The target is a bacterial arginine repressor, with the sequence: MCFYAHSYIFIQSDRRSSVLRSRRLALLAQLLGEHRYSSQEELVRALARTGAAVTQATLSRDLRSLGVGKRPDASGHPVYELPGPAIESLDRERQMLDLKTFVNEVRVAQNLVVVKTPPGHGSAVARAIDLMDFTGAVGSVAGDDTVLVVTEDLSAARRFRRRLDGIAGSLAGSAK

The starting binder is a 112-residue nanobody, with the sequence: EVQLVESGGGLVQAGGSLRLSCVASGITLSDNVNAWYRQPPGNERDWVATIFQGRALYADSVKGRFTVSRDNAKNTLYLQMNSLEPEDTATYYCWDADEQIWGQGTLVTVSS

This is the structural model for those sequences.
């Protein structure tokens, strides 16, 4: 299995660097989940094709941060493998970023919560909402710029909206 | 003027069927979120069903018995109600999420 050594922190703007690193780590995890890679050179090329070019040194630190290690396949060749706990942590980070970034407006009618997003972001927001695992939610449906969440009752809908407001901050200023 | 007008309510015996219609004017229902609610006598409005881009969601109490649909050419939302029970007795309202408006309702009475 994999082990962690230490992660590096940029000295520059910690907020901007933290967002960029978080996006890079999420993309790396996605690549490792979708494809098999046997060398860091393969991973560097894959990240470059997605617009997240990194040095091999940065990749090595990223792999340590995720707990990625090599494990022999059926032929004995080492293949990089992402441990399950790191996948769950990166999913939660992506969930929070998507909710913070793409929830434009929330409309409520009794138990219905209609969440408006920018065009093309409904599915990402719906996935983020599903990962909230909100107890009072009955189900959800995503469209291109809209996510419908059905809650048990008005009280649950109000709690759900309040929780979204707490995550996004900007929802409190623009929700109507 | 923007309106939703429900129709199709009436008296029906338990086990029977009714189909409700909600005709929209002044707005287009197309891919909007639309829903049916019901208000039993002396109670609050309860959610029944929602349609959004051809997908439907239902309250547990009506799942398998009710079907919501939308005919965009007729600008009409429907609720097909089968295996009706006395507990389904209520005034039924349609709702549109974009305009955030309600219809005036249609009464359904289910007798034993």
């Amino acid at each position: 299995m994999c082990f962690y050594a230490h992660s590096y922190i940029f000295i520059q703007s910690d907020r901007r660097s933290s967002v960029l690193r978080s996006r890079r780590l999420a993309l790396l995890a996605q690549l490792l989940g979708e494809h098999r890679y046997s060398s860091q050179e393969e991973l560097v090329r894959a990240l470059a094709r997605t617009g997240a070019a990194v040095t091999q040194a940065t990749l090595s630190r990223d792999l340590r941060s995720l707990g990625v290690g090599k494990r022999p396949d059926a032929s004995g060749h080492p293949v990089y493998e992402l441990p399950g706990p790191a996948i769950e942590s990166l999913d939660r980070e992506r969930q929070m970023l998507d909710l913070k970034t793409f929830v434009n407006e929330v409309r409520v009618a009794q138990n219905l919560v209609v969440v408006k997003t920018p065009p093309g972001h409904g599915s990402a927001v719906a996935r983020a909402i599903d990962l909230m695992d909100f107890t009072g939610a009955v189900g959800s449906v995503a469209g291109d710029d809209t996510v419908l969440v059905v809650t048990e009752d008005l009280s649950a809908a109000r709690r759900f909206r309040r929780r979204l407001d707490g995550i996004a901050g900007s929802l409190a200023g623009s929700a109507k | 003027e923007v309106q939703l007008v429900e129709s199709g309510g009436g008296l029906v015996q338990a086990g029977g069927s009714l189909r409700l219609s909600c005709v929209a004017s002044g707005i287009t229902l197309s891919d909007n979120v639309n829903a049916w609610y019901r208000q039993p006598p002396g109670n609050e409005r309860d959610w029944v069903a929602t349609i959004f881009q051809g997908r439907a969601l239902y309250a547990d109490s009506v799942k398998g018995r009710f079907t919501v649909s939308r005919d965009n050419a007729k600008n009409t939302l429907y609720l097909q109600m089968n295996s009706l029970e006395p507990e389904d007795t209520a005034t039924y309202y349609c709702w549109d999420a974009d305009e955030q408006i309600w219809g005036q309702g249609t009464l359904v009475t289910v007798s034993s």

The site consists mainly of strands, within target residues R107 to V114 and V138 to E152. In the starting design, binder Y37 hydrogen-bonds to target N111 and the backbone of A109, while binder W47 and W95 both rest against target L112. Binder V33, T50 and F52 meet target L148, binder F52 and R55 reach target V141, and binder D98 forms a salt bridge with target R107. Numbering runs sequentially along each chain and follows no antibody scheme. All structures and effects described here come from computational prediction of the interface, not from measurement.

Trial 1 takes the starting design as its baseline. Given F52W/A97F/Q100E, the model would expect improved binding. In CDR2, W52 keeps the phenylalanine's contacts with target V141, G143, T146 and L148 and adds A142. In CDR3, A97 only grazes target R107 and V114, whereas F97 lies against R107, V108, A109, L112 and V114 and makes a backbone hydrogen bond to R107. Binder E100 turns a marginal contact with target R107 into a salt bridge and also meets A109. Greater nonpolar coverage and charge pairing are both plausible contributors, but their effects cannot be separated. All three substitutions enter the baseline.

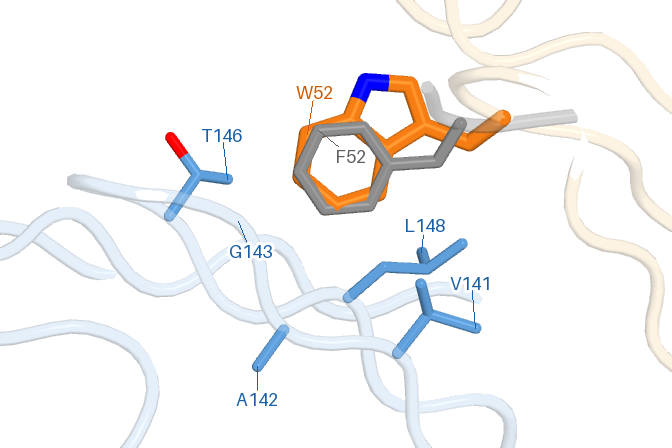
F52W is shown with target V141, A142, G143, T146 and L148, with the old side chain in gray, the new one in orange and target residues in blue. These views use one predicted model apiece and draw its polar contacts as dashes; some don't hold up in repeat predictions, and the text doesn't count them.

In trial 2, L57Y/F97Y/E100D appears in this model to leave the binder far worse at binding the target. In the baseline, L57 of CDR2 covers target G139, S140, V141 and V150. The substitutions bring hydroxyl groups to two largely nonpolar patches and shorten the acid that reaches target R107. Any of these could be costly, but the variant has no reliable placement from which to read contacts. The baseline is unchanged.

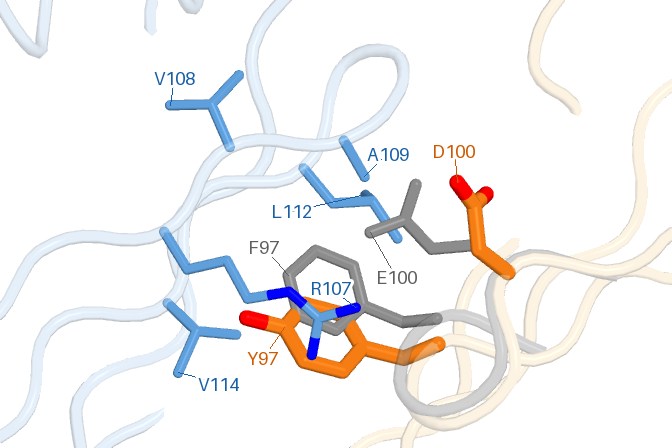
F97Y and E100D are overlaid on the earlier design's pose beside target R107, V108, A109, L112 and V114.

Trial 3 makes the single substitution F97W. Versus the baseline, this variant is predicted to be much the weaker binder. The model cannot place it with confidence. Since F97 already lies against target A109, L112 and V114, a reasonable inference is that the space accepts a phenyl ring but not the larger indole. F97 is retained.

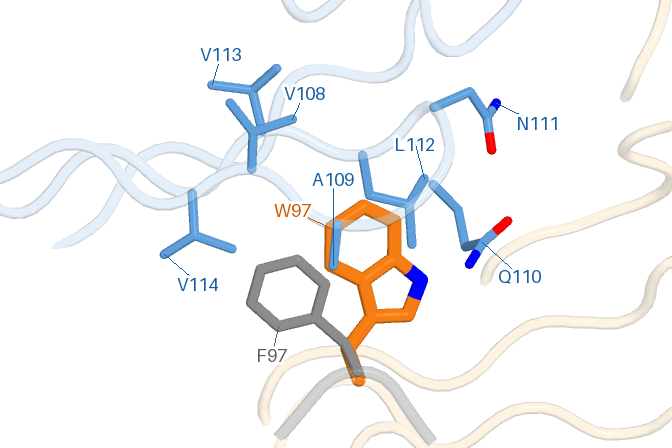
F97W is overlaid on the earlier design's pose beside target residues V108 to V114.

Trial 4 introduces A35L/R55T/L57H, and its predicted effect on binding, relative to the baseline, is a sharp reduction. Binder A35, in CDR1, only brushes target L112, while binder R55 contacts target V141 and hydrogen-bonds to the backbone of A142. Leucine may crowd position 35, threonine may be too short for that bond, and histidine makes position 57 more polar. With no dependable structure for the variant, the cause remains open, and the baseline stands.

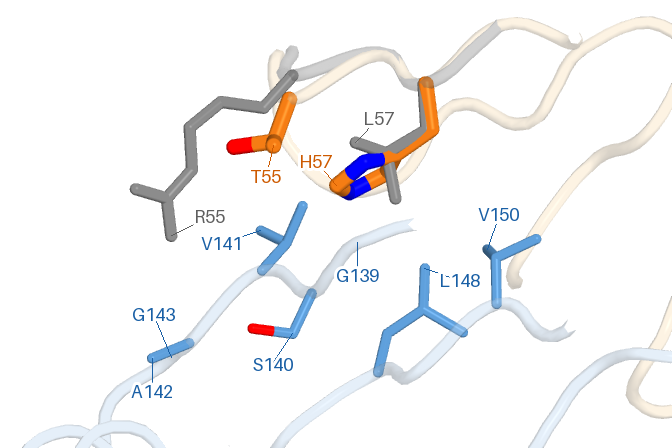
L57H and R55T are overlaid on the earlier design's pose near target G139 to G143, L148 and V150.

For the binder in complex with the target, T50I in trial 5 is computed to be an affinity-enhancing change. T50, in CDR2, makes only glancing contact with target L112, L148 and V150 in the baseline, whereas I50 packs against L112 and V150. Replacing a small hydroxyl-bearing side chain with a larger hydrocarbon probably suits these aliphatic neighbors. I50 is carried forward.

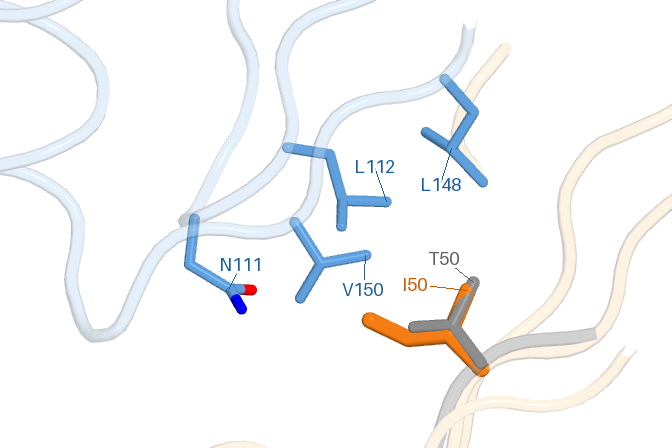
T50I is shown with target N111, L112, L148 and V150.

In trial 6, the D98S variant of the binder roughly keeps its predicted affinity. D98, in CDR3, has both a salt bridge and a backbone hydrogen bond with target R107, while S98 scarcely reaches that residue. The interactions seem dispensable, perhaps because binder E100 also offers the arginine a negative charge. The baseline keeps D98.

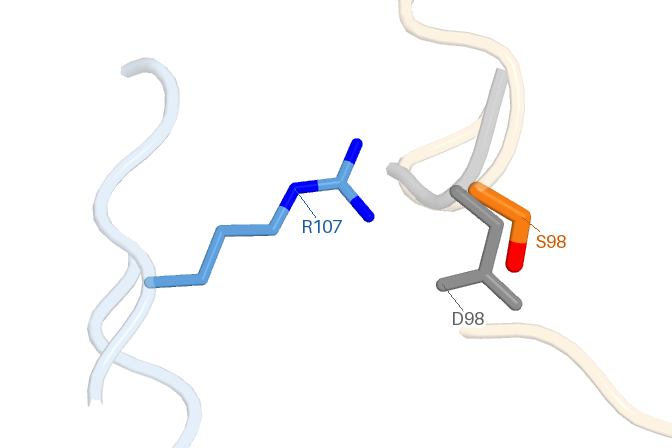
D98S is shown with target R107.

Given I50K/L57P/F97Y in trial 7, the model would expect greatly diminished binding. Binder I50, L57 and F97 together cover target L112, V114 and V150, among other residues, and the variant yields no trustworthy bound arrangement. A charge beside hydrocarbon side chains, a proline constraining the backbone and an added ring hydroxyl are all possible liabilities. None is adopted.

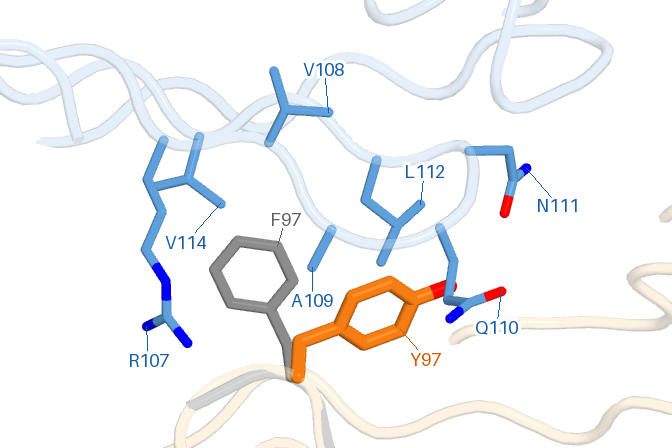
F97Y is overlaid on the earlier design's pose beside target R107 to L112 and V114.

In trial 8, L57F appears in this model to leave the binder better at binding the target. L57 contacts only target G139 and V150 in the current baseline, and F57 extends this to S140 and V141. A flat ring probably fits well over the strand where glycine leaves the backbone exposed. Elsewhere, binder W47 gains a hydrogen bond to the backbone of target E152, and binder W52 loses contact with target G143. F57 joins the baseline.

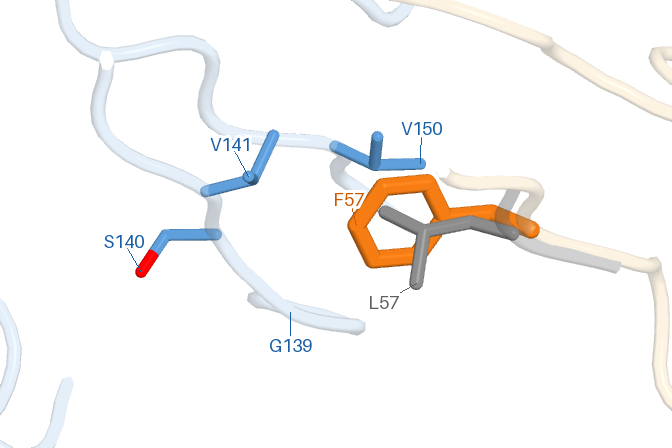
L57F is shown with target G139, S140, V141 and V150.

Trial 9 applies V33I/R55N/E99R. Versus the baseline, this variant is predicted to be the stronger binder. Binder position 33, in CDR1, touches target L148 both before and after, position 55 stays against target V141, and neither E99 nor R99 in CDR3 has a persistent partner on the target. The contacts therefore do not explain the gain. The three substitutions are carried forward together.

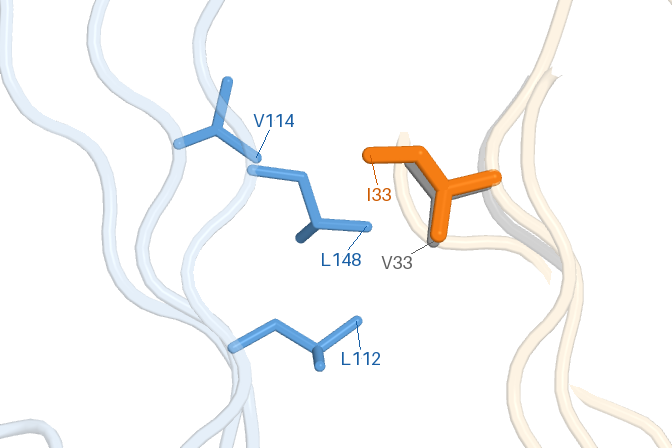
V33I is shown with target L112, V114 and L148.

What I50L/F57M/E100W does to modelled binding in trial 10 is reduce it substantially. Binder L50 keeps target L112 but exchanges V150 for L148, and binder M57 loses the ring's contacts with target S140 and V141. Binder W100 lies against target R107 and A109 but cannot form the salt bridge. In addition, binder W47 loses target V138 and its bond to E152, and binder W95 loses target Q110. The penalty may reflect both poorer fit and lost charge pairing. The baseline is kept.

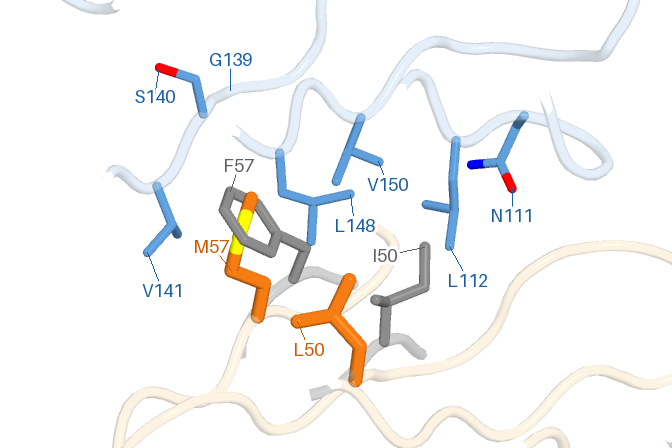
F57M and I50L are shown with target N111, L112, G139, S140, V141, L148 and V150.

For the binder in complex with the target, I33V/I50F/N55M in trial 11 is predicted to be a strongly affinity-reducing change. Its binding geometry is uncertain. Valine at position 33 is compatible with earlier baselines, so suspicion falls more on a bulky F50 against target L112 and V150, or on M55 beside target V141, though neither is tested alone. The variant is set aside.

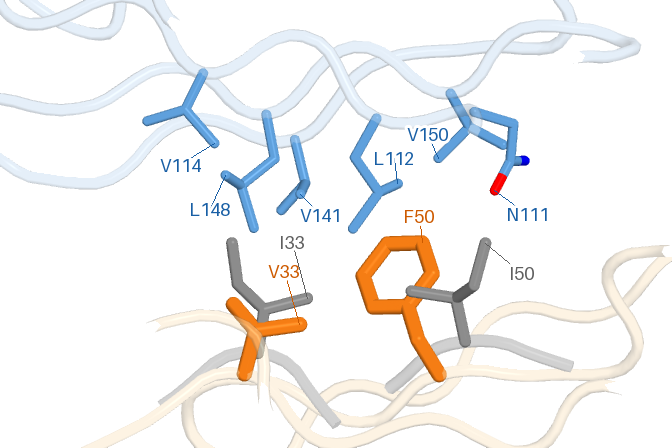
I50F and I33V are overlaid on the earlier design's pose near target L112, V114, V141, L148 and V150.

In trial 12, the W52M/F57S/F97Q variant loses much of its predicted affinity. It removes two CDR2 rings that meet target V141 and the CDR3 ring over target L112 and V114, and the model finds no convincing way to seat it. Flexible, small or polar replacements presumably cannot supply the same broad packing surface. All three aromatic residues stay in the baseline.

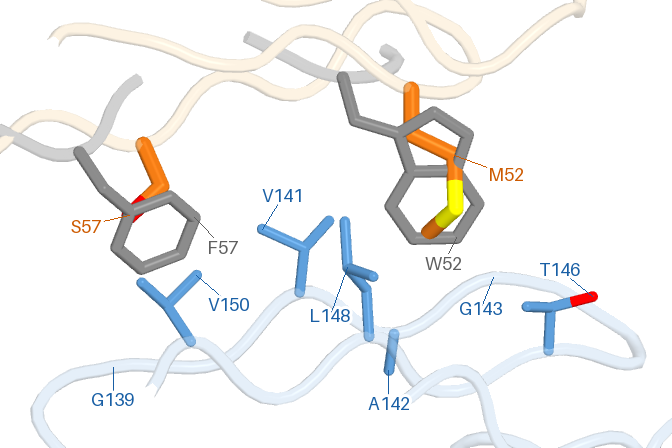
W52M and F57S are overlaid on the earlier design's pose near target G139, V141, A142, T146, L148 and V150.

Given I33L/N55S/E100D in trial 13, the model would expect diminished binding. Binder L33 keeps target L148 and adds L112, and binder S55 still touches target V141. D100, one methylene shorter than glutamate, loses both the salt bridge to target R107 and the contact with A109. Binder F97 also loses target L112, and binder D98 loses its backbone hydrogen bond to target R107. Insufficient reach at position 100 is a plausible cause, although it is not isolated. The baseline is unchanged.

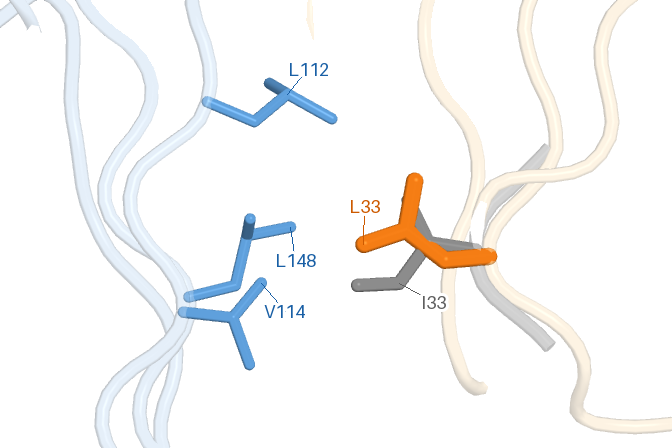
I33L is shown with target L112, V114 and L148.

Trial 14 repeats D98S on the current baseline. In this model, it appears to leave the binder no better or worse at binding the target. Here D98 has only the backbone hydrogen bond to target R107, and S98 preserves it. Together with trial 6, this suggests that the carboxylate contributes little in these designs. D98 remains.

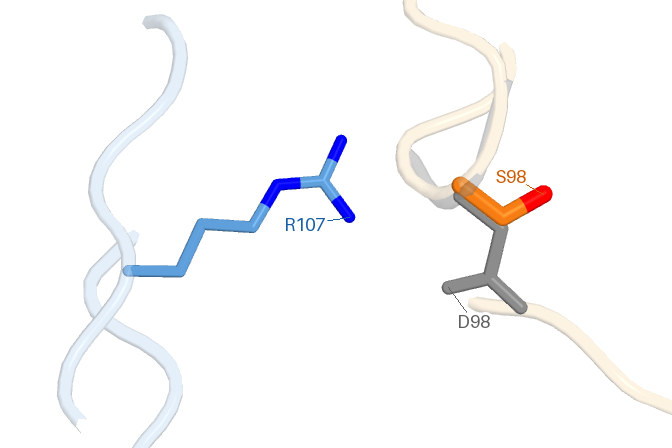
D98S is shown beside target R107.

Trial 15 makes W95T/F97Q/D98E in CDR3. Versus the baseline, this variant is expected to be the far weaker binder. Binder W95 lies against target A109, Q110 and L112, sharing A109 and L112 with binder F97. The variant cannot be positioned reliably. Removing both rings seems a likelier cause than lengthening the acid at position 98, but the trial does not distinguish them. The substitutions are not kept.

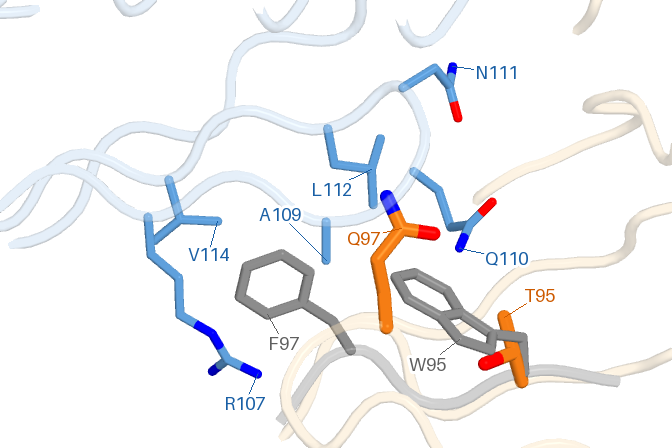
F97Q and W95T are overlaid on the earlier design's pose near target R107, A109, Q110, N111, L112 and V114.

The best design overall is the one from trial 9, which carries V33I/T50I/F52W/R55N/L57F/A97F/E99R/Q100E. It is predicted to bind far better than the starting design, and its interface is modelled with confidence.

Its sequence is: EVQLVESGGGLVQAGGSLRLSCVASGITLSDNINAWYRQPPGNERDWVAIIWQGNAFYADSVKGRFTVSRDNAKNTLYLQMNSLEPEDTATYYCWDFDREIWGQGTLVTVSS

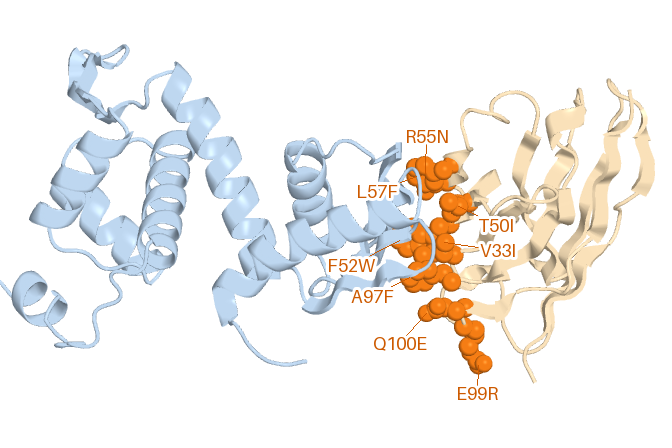
The final complex is shown with the target in pale blue, the binder in pale orange and the side chains that differ from the start as orange spheres.

For this target, the predictions favor closely fitted nonpolar side chains across the strands, with an acid that reaches R107. In binder CDR2, single substitutions support isoleucine at 50 against target L112 and V150, and phenylalanine at 57 over target G139 to V141. Binder W52 beside target V141 and L148, and binder E100 paired with target R107, are supported only in combination with other changes. Binder W95 and F97 supply aromatic cover for target A109 and L112, while framework Y37 and W47 add packing and hydrogen bonds to target N111 and E152, respectively. Binder position 98 accepts aspartate or serine, and the individual preferences at 33, 55 and 99 are unresolved.

The clearest substitution to avoid is tryptophan at binder position 97. On the less direct evidence of combined substitutions, the predictions also disfavor removing the interface rings, placing polar groups at 57 or 97 or proline at 57, introducing charge or aromatic bulk at 50, and shortening or removing the acid at 100.